The target is an Ig-like domain-containing protein from Salmonidae.

Target sequence: MAESRDHDEFKLTPQNKVETYVDHEVTLPCHLSPEISAVAMTIRWFKKTQCIYLYKRGQVTEVRGYKGRLSLITQELERGNVSLKLERFRMSDRGVYICQVIHGKQLREVAVGLNGK

Starting nanobody (sequential numbering, not an antibody scheme): QVQLQESGGGLVQAGGSLRLSCAVSGITNSNYVMYWYRQAPGKQRELVAIIFVIGIANYADSAKGRFTISRDNTKNTVYLQMDNLKPEDTAVYYCNAQYDEEDYWGQGTQVTVSS

The predicted pose of the binder on its target:
């Protein structure tokens, strides 16, 4: 019995940095390639040591310091778009974020730099 | 079949150093994230350091500047170098790997820092 893992293989498209302005909304990009559904996957976003956003089994967990400012674009999960929206950008939000996606025995990560003025 | 085994704990005087090791077996590639956690008696387990697959390392505020996480993919081992140890660093230290959708934990290694 052969497993169909080739149909579920994915990578994350590299994204290096994003710039924005204080109080603007910004999207931290993270996309699966090929564009397969991420609805059944585990998606974590990290800033430093903190998992600031977790999507797993349809459930979302946010960290208190970002409460209400972070979201995935849920309809886009079907197309492998796991980008994180950050509302009301603050200078303290600057830094490197890690997008981590897990499905089965595949774990992929990309770093996204966020800067602003 | 994935197993993590910590080593390198022990008793050390304040200001001293220890290097913890987490040997990983049952994962044939180096495609896992490694976390170091610690737990003091009666306290919640707390994250100390992360090293991501892409090589970025990040630290909790209590560890920043004193601890260094690193990995040696040829030995399938992750290290936590702990310098300038303080009595409040006394805890059982655990490694935790994220490889797939399951959690993998070591048994823990005791670190005791005497004043």
């Amino acid at each position: 019995m052969a497993e169909s893992r080739d149909h579920d293989e994915f990578k994350l498209t590299p994204q290096n940095k994003v710039e924005t302005y204080v109080d603007h909304e910004v999207t931290l990009p993270c996309h699966l390639s090929p564009e397969i559904s991420a609805v059944a996957m585990t998606i974590r976003w990290f800033k430093k040591t903190q998992c600031i956003y977790l999507y797993k089994r349809g459930q979302v967990t946010e960290v208190r310091g970002y409460k209400g400012r972070l979201s995935l674009i849920t309809q886009e999960l079907e197309r492998g778009n796991v980008s994180l929206k950050l509302e009301r950008f603050r200078m303290s939000d600057r830094g490197v974020y890690i997008c981590q996606v897990i499905h089965g025995k595949q774990l992929r990560e990309v770093a996204v730099g966020l800067n602003g003025k | 079949q994935v197993q993590l085994q910590e080593s390198g704990g022990g008793l050390v005087q304040a200001g001293g150093s220890l290097r913890l090791s987490c040997a990983v077996s049952g994962i044939t590639n180096s495609n896992y994230v490694m976390y170091w956690y610690r737990q003091a008696p009666g306290k919640q387990r707390e994250l100390v350091a992360i090293i991501f697959v892409i090589g970025i390392a990040n630290y909790a505020d209590s560890a920043k500047g004193r601890f260094t996480i690193s990995r040696d993919n040829t030995k399938n081992t992750v290290y936590l170098q702990m310098d300038n140890l303080k009595p409040e660093d006394t805890a059982v230290y655990y490694c935790n790997a994220q490889y797939d959708e399951e959690d993998y934990w070591g048994q823990g290694t005791q670190v005791t820092v005497s004043s």

All structures and outcomes here are computed predictions, and experiments might show something different.

## Trial 1

In the I50→S, F52→D, N58→T, Y59→L variant, the binder's predicted hold on the target was far weaker. Binder I50 had rested on target F46 and T49, and F52 on target F46, I98 and E109. No reliable pose emerged. Aspartate plausibly suited this greasy patch and its acidic neighbor poorly, though no mutation could be blamed individually.

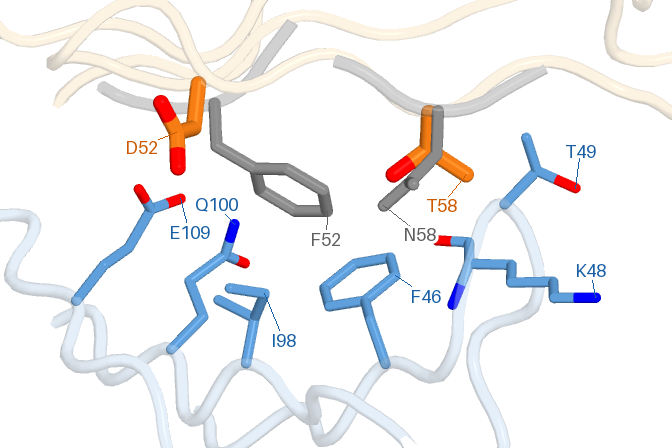
F52→D and N58→T laid onto the earlier pose near target F46, K48 and E109, with old side chains gray, new ones orange and target residues blue. Only one of the repeated predictions is pictured each time, with dashes for its possible hydrogen bonds; the description keeps to bonds found in a majority of the models.

## Trial 2

I54→V made for a worse predicted binder. Valine kept the backbone hydrogen bond and packing with target E109 but no longer reached A111, suggesting that isoleucine's extra carbon mattered. Elsewhere, binder E101 gained a salt bridge to target K56, while binder N31 and N58 lost hydrogen bonds.

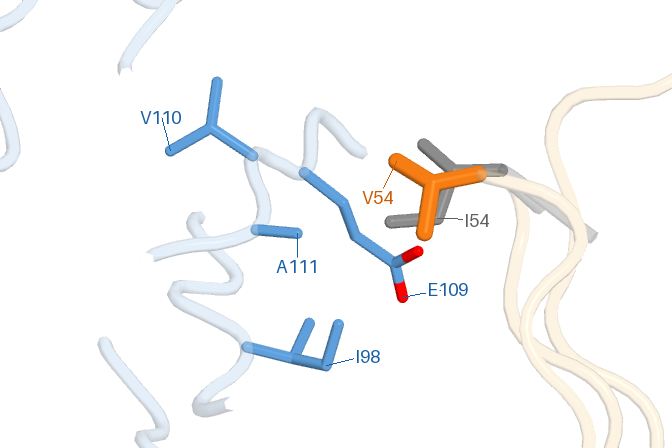
I54→V beside target I98, E109, V110 and A111.

## Trial 3

Against the reference, still the starting design, F52→T ranked far lower for predicted binding. The model could not place this binder with confidence. Threonine is small and partly polar, and probably could not span target F46, I98 and E109 as the ring had.

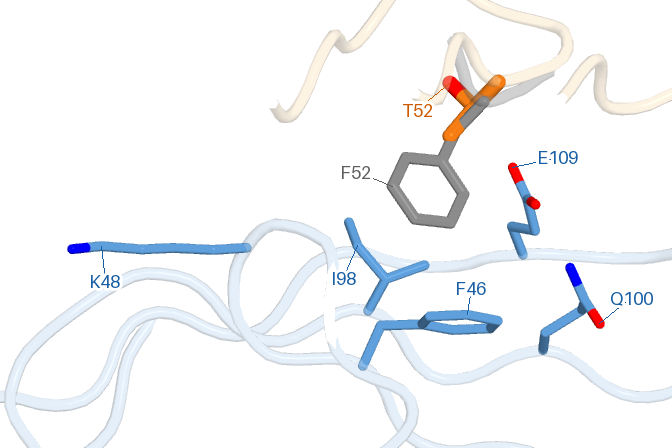
F52→T laid onto the earlier pose near target F46, I98 and E109.

## Trial 4

Adding Y99→F was predicted to tighten binding, and the variant became the reference. Both rings lay against target K105, so the contacts did not explain the gain. One possibility is that the hydroxyl cost energy to strip of water and earned little back.

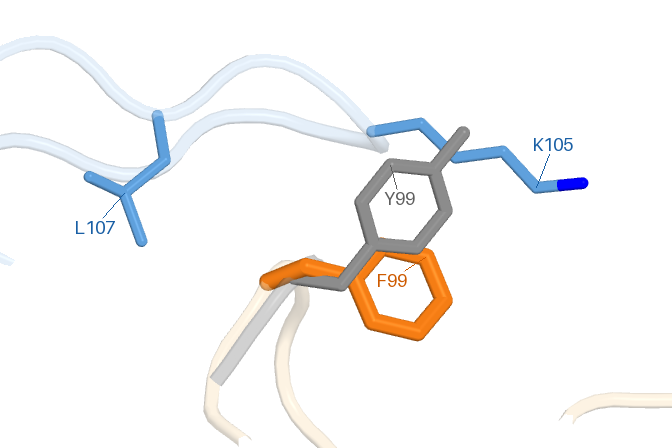
Y99→F beside target K105 and L107.

## Trial 5

I56→F, N58→G and E101→D together severely impaired predicted binding. Binder F56 added target V96 to the existing I98 contact, but G58 gave up asparagine's hydrogen bond to the target K48 backbone and only grazed T49. Binder D101 kept the reference's hydrogen bond to target T42 and touched K56, while binder I54 lost its contact with target I98.

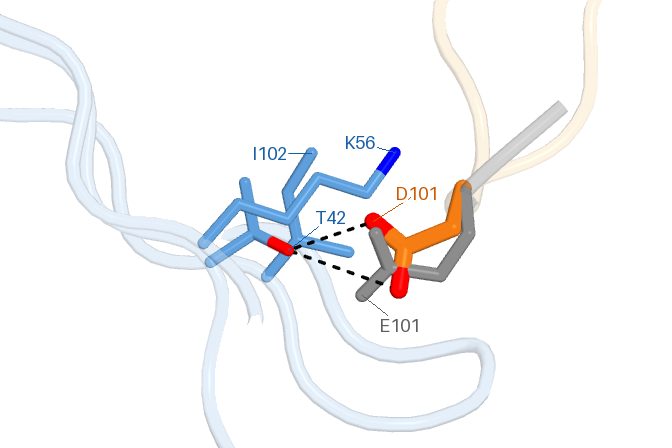
E101→D near target T42, K56 and I102.

## Trial 6

With V33→L, I54→S, N58→F and F99→Y, the modelled grip was much weaker. Binder position 33 left target L107, and position 99 left K105. Serine 54 hydrogen-bonded to target E109 but abandoned isoleucine's packing on I98, E109, V110 and A111. Binder F58 reached target V96 while forfeiting the hydrogen bond to K48. The widespread loss of nonpolar contact was a likely cause.

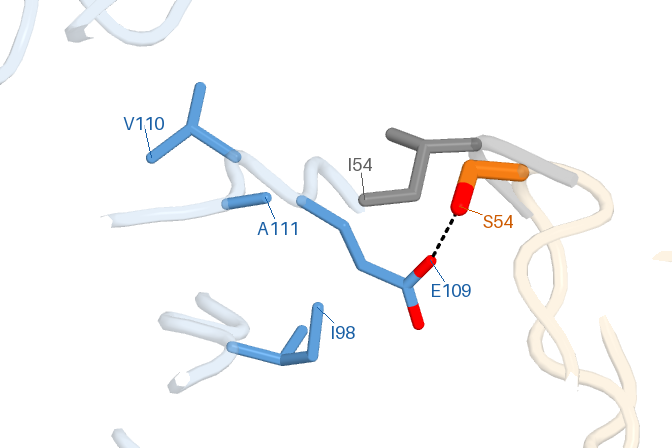
I54→S beside target I98, E109, V110 and A111.

## Trial 7

I56→F, E101→D and D103→S gave a worse binder in the model. Binder F56 again covered target V96 and I98, with I54 losing that I98 contact. D101 still bonded to target T42, and position 103 had no lasting contact before or after. The drop was smaller than in trial 5, possibly because binder N58 remained, although D103→S also differed.

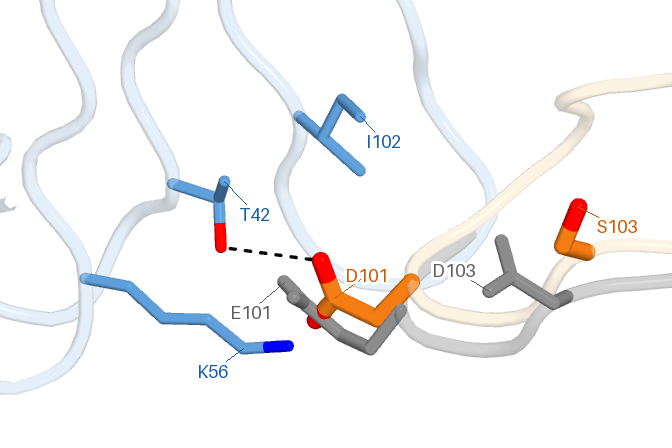
E101→D and D103→S, with target T42, K56 and I102.

## Trial 8

The I56→A, N58→L, D100→P variant fell far below the reference in predicted binding. Alanine scarcely reached target I98, and leucine touched K48 and I98 but could not replace asparagine's hydrogen bond. Binder I54 also lost target I98 and A111. Proline gained packing along target K105 to L107, and binder D61 paired with target K48, but these gains apparently did not compensate.

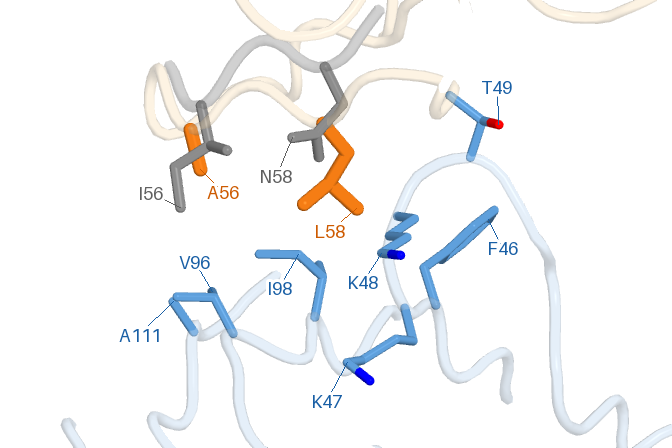
N58→L and I56→A near target K48, T49, V96 and I98.

## Trial 9

Adding I50→H, I54→T, N58→D and E101→K was expected to weaken binding greatly, and no dependable pose was found. The isoleucines had packed against target T49 and the strand around E109, and both gave way to more polar residues. Lysine also brought positive charge toward target K56 and R57, where repulsion may have contributed.

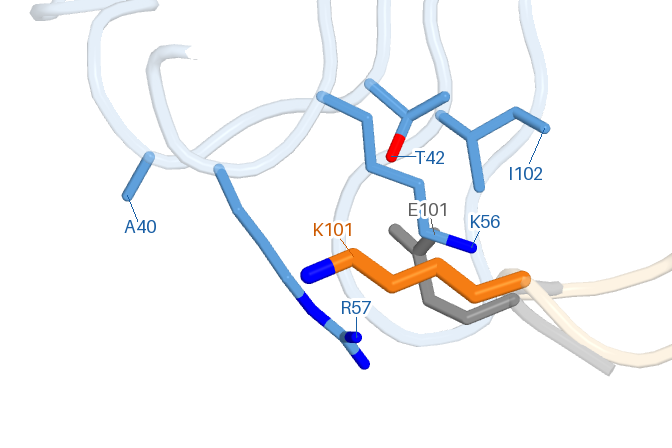
E101→K laid onto the earlier pose near target T42, K56 and R57.

## Trial 10

N29→F, I56→F, N58→G and E101→D improved predicted binding, and all were carried into the new reference. Binder F56 covered target V96 and I98, and D101 traded its bond to target T42 for a salt bridge with K56. Binder F99 spread onto target I102, Q106 and L107, while N31 and V33 lost their hold on that leucine.

Only N29→F separated this variant from trial 5, so it accounted for the reversal. Yet neither residue at 29 made steady target contact. It may have acted indirectly, by shifting the binder's loops.

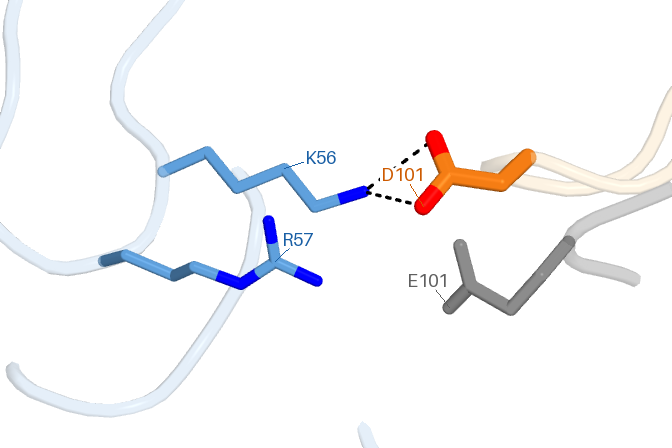
E101→D near target K56 and R57, with the old binder laid onto the new pose.

## Trial 11

In the N31→Y, F52→L, F56→G, D100→G variant, the predicted hold was far weaker, with no trustworthy pose. The mutations removed the rings covering target F46, V96 and I98. They also removed the salt bridges that binder D100 made to target R44 and K56 in the new reference. Either loss could have been decisive.

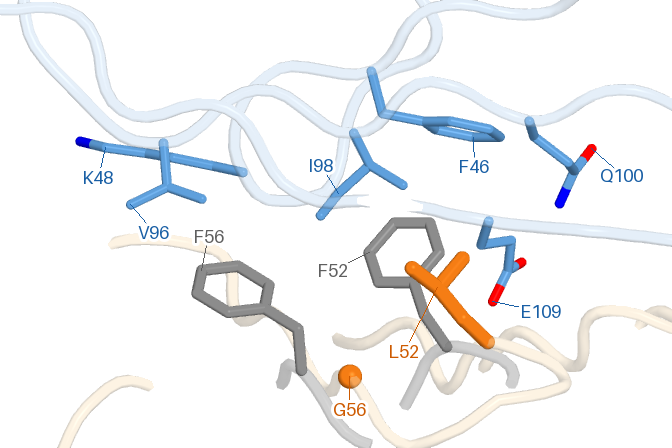
F52→L and F56→G near target F46, V96, I98 and E109.

## Trial 12

I50→L, F52→L, F56→L and G58→V made for a much poorer predicted binder, again without a convincing pose. Every new side chain was hydrophobic, so greasiness alone seemed insufficient. The surface around target F46, V96 and I98 may have needed broad, flat rings, though the changes beside target T49 could also have hurt.

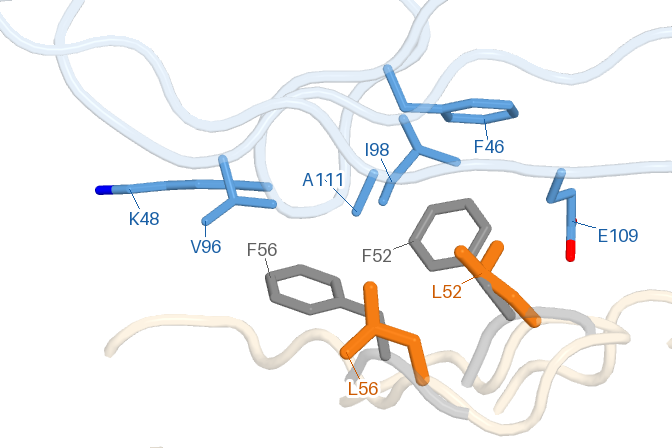
F52→L and F56→L near target F46, V96, I98 and E109.

## Trial 13

Compared with the reference, the I54→S, F56→I, G58→F, F99→Y variant ranked far lower for computed binding. Serine again exchanged packing for a hydrogen bond to target E109. Binder I56 lost target V96, which F58 picked up. Tyrosine bonded to the target G104 backbone but stopped packing on K105 and Q106. Binder D101 gained a salt bridge to target R57, while D100 lost its bridge to R44.

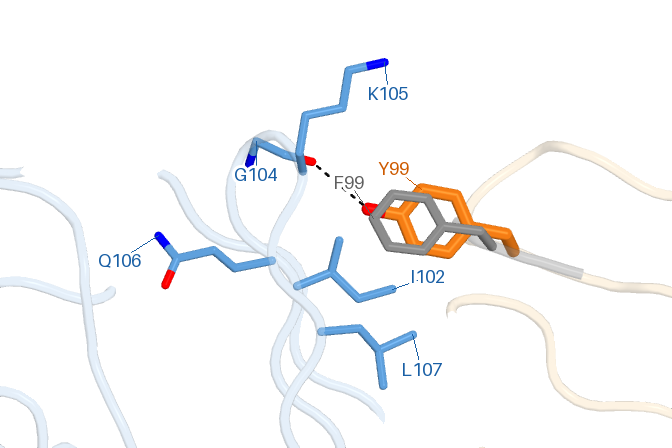
F99→Y beside target I102 and G104 through L107.

## Trial 14

Adding Y59→M, D100→L and D101→Y was predicted to make binding much weaker, and left the pose unresolved. Binder Y59 had only brushed target T49, whereas D100 had paired with target R44 and K56, and D101 with K56. Leaving this basic patch without acidic partners was the likelier cause.

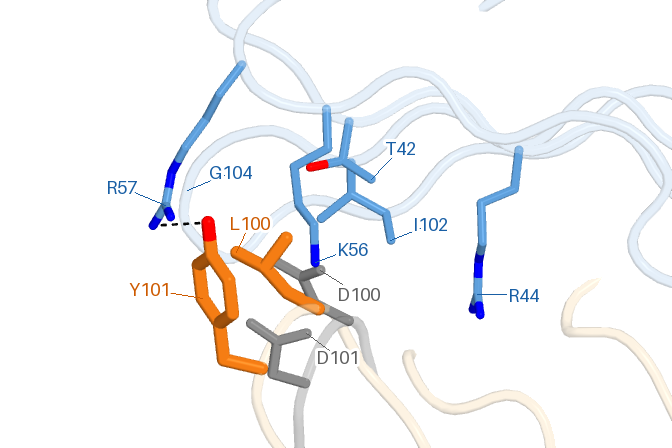
D100→L and D101→Y near target R44, K56 and R57.

## Trial 15

I54→S, this time alone, sharply impaired predicted binding. Serine kept the backbone hydrogen bond to target E109 and added another, but lost the packing on E109, V110 and A111. Binder D100 also lost its salt bridge to target R44. Together with the milder valine result, this suggested that position 54 needed nonpolar bulk more than extra hydrogen bonding.

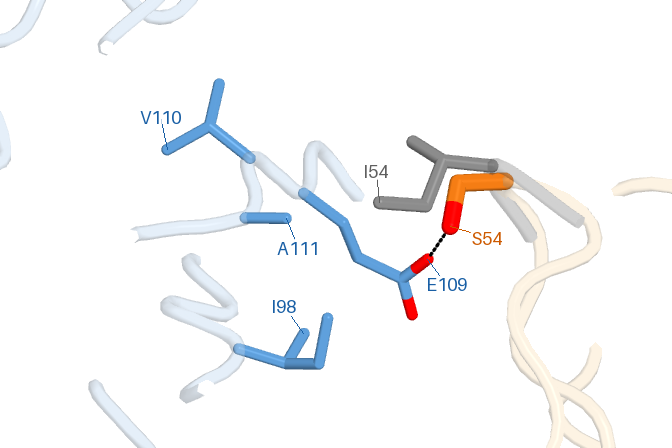
I54→S beside target E109, V110 and A111.

## Trial 16

With Y35→R, G58→A and D101→E, the modelled hold was stronger, and this variant became the reference. Alanine's methyl group settled against target K48 and T49, where glycine had made little contact. The longer glutamate formed salt bridges with target R57 as well as K56. Binder position 35 only skimmed target F46 either way. The added packing and charge pairing were both plausible contributors, but neither was isolated.

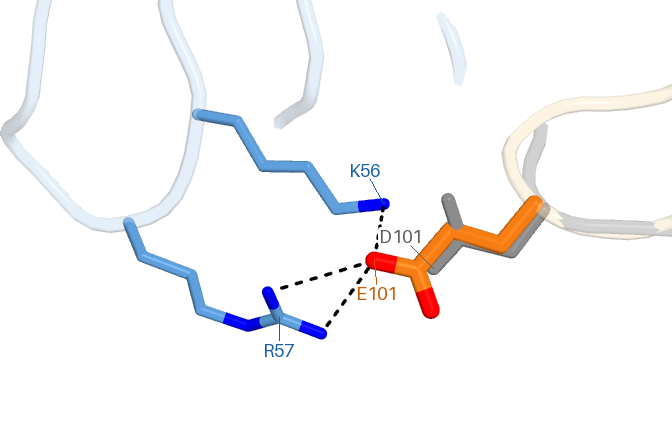
D101→E beside target K56 and R57.

## Trial 17

F56→I, A58→N, Q98→F and F99→Y produced a far worse predicted binder. Binder I56 lost target V96, and N58 regained its hydrogen bond to the target K48 backbone but left T49. Tyrosine bonded to target G104 while losing its packing on K105 and Q106. Binder F98 pressed against target R44, where glutamine had made no steady contact in the reference.

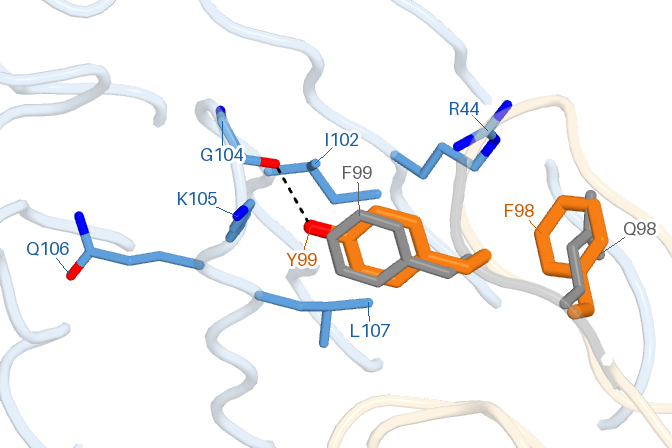
F99→Y and Q98→F near target R44, I102, K105 and L107.

## Trial 18

The F56→I, A58→N, F99→Y variant ranked below the reference for predicted binding. Tyrosine kept the ring's packing and added hydrogen bonds to the target backbone from G104 to Q106, and N58 bonded to target K48. However, binder I56 lost target V96, and E101 lost its salt bridge to target R57. The drop was smaller than in trial 17, implicating Q98→F there, perhaps through crowding near target R44.

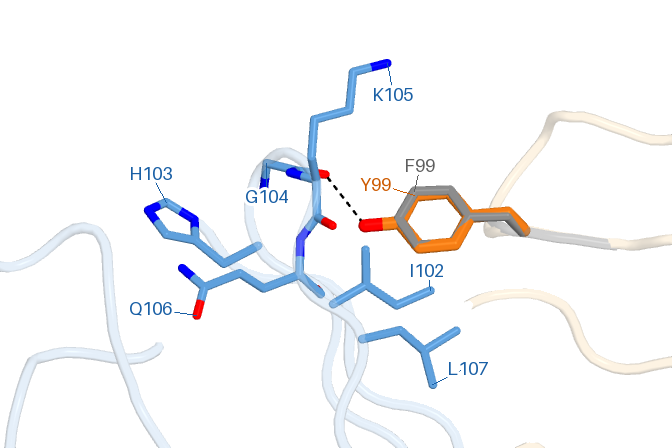
F99→Y beside target I102 through L107.

## The final design

The best design came from trial 16. It carried N29→F, Y35→R, I56→F, N58→A and Y99→F, with position 101 back at glutamate. Its predicted binding was far better than the starting design's, and its interface was modelled with confidence.

Final sequence: QVQLQESGGGLVQAGGSLRLSCAVSGITFSNYVMRWYRQAPGKQRELVAIIFVIGFAAYADSAKGRFTISRDNTKNTVYLQMDNLKPEDTAVYYCNAQFDEEDYWGQGTQVTVSS

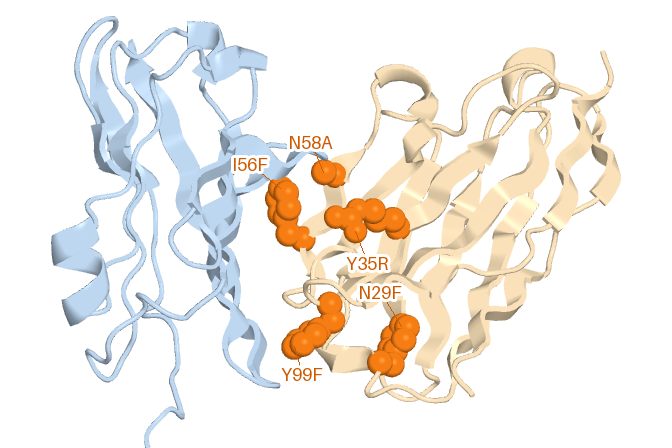
The final complex, with the target pale blue, the binder pale orange and side chains that differ from the start as orange spheres.

## What the predictions favor

The predictions favor a hydrophobic CDR2 against the target's strands. Binder F52 covered target F46, I98 and E109, and isoleucine at 54 reached V110 and A111, while the backbone of 53 and 54 bonded to target E109. The best design also had phenylalanine at 56 over target V96 and I98, and a small alanine at 58 against K48 and T49, though neither was tested alone.

In CDR3, they favor phenylalanine at 99 along target I102 and K105 to L107, with acids at 100 and 101 facing target R44, K56 and R57. Phenylalanine at 29 helped in one background without steady target contact.

They argue against small or polar residues at 52 and 54, a bulky ring at 98 and, on the evidence of combined mutations, removing the CDR3 acids. Extra hydrogen bonds did not rescue predicted binding when nonpolar packing was given up.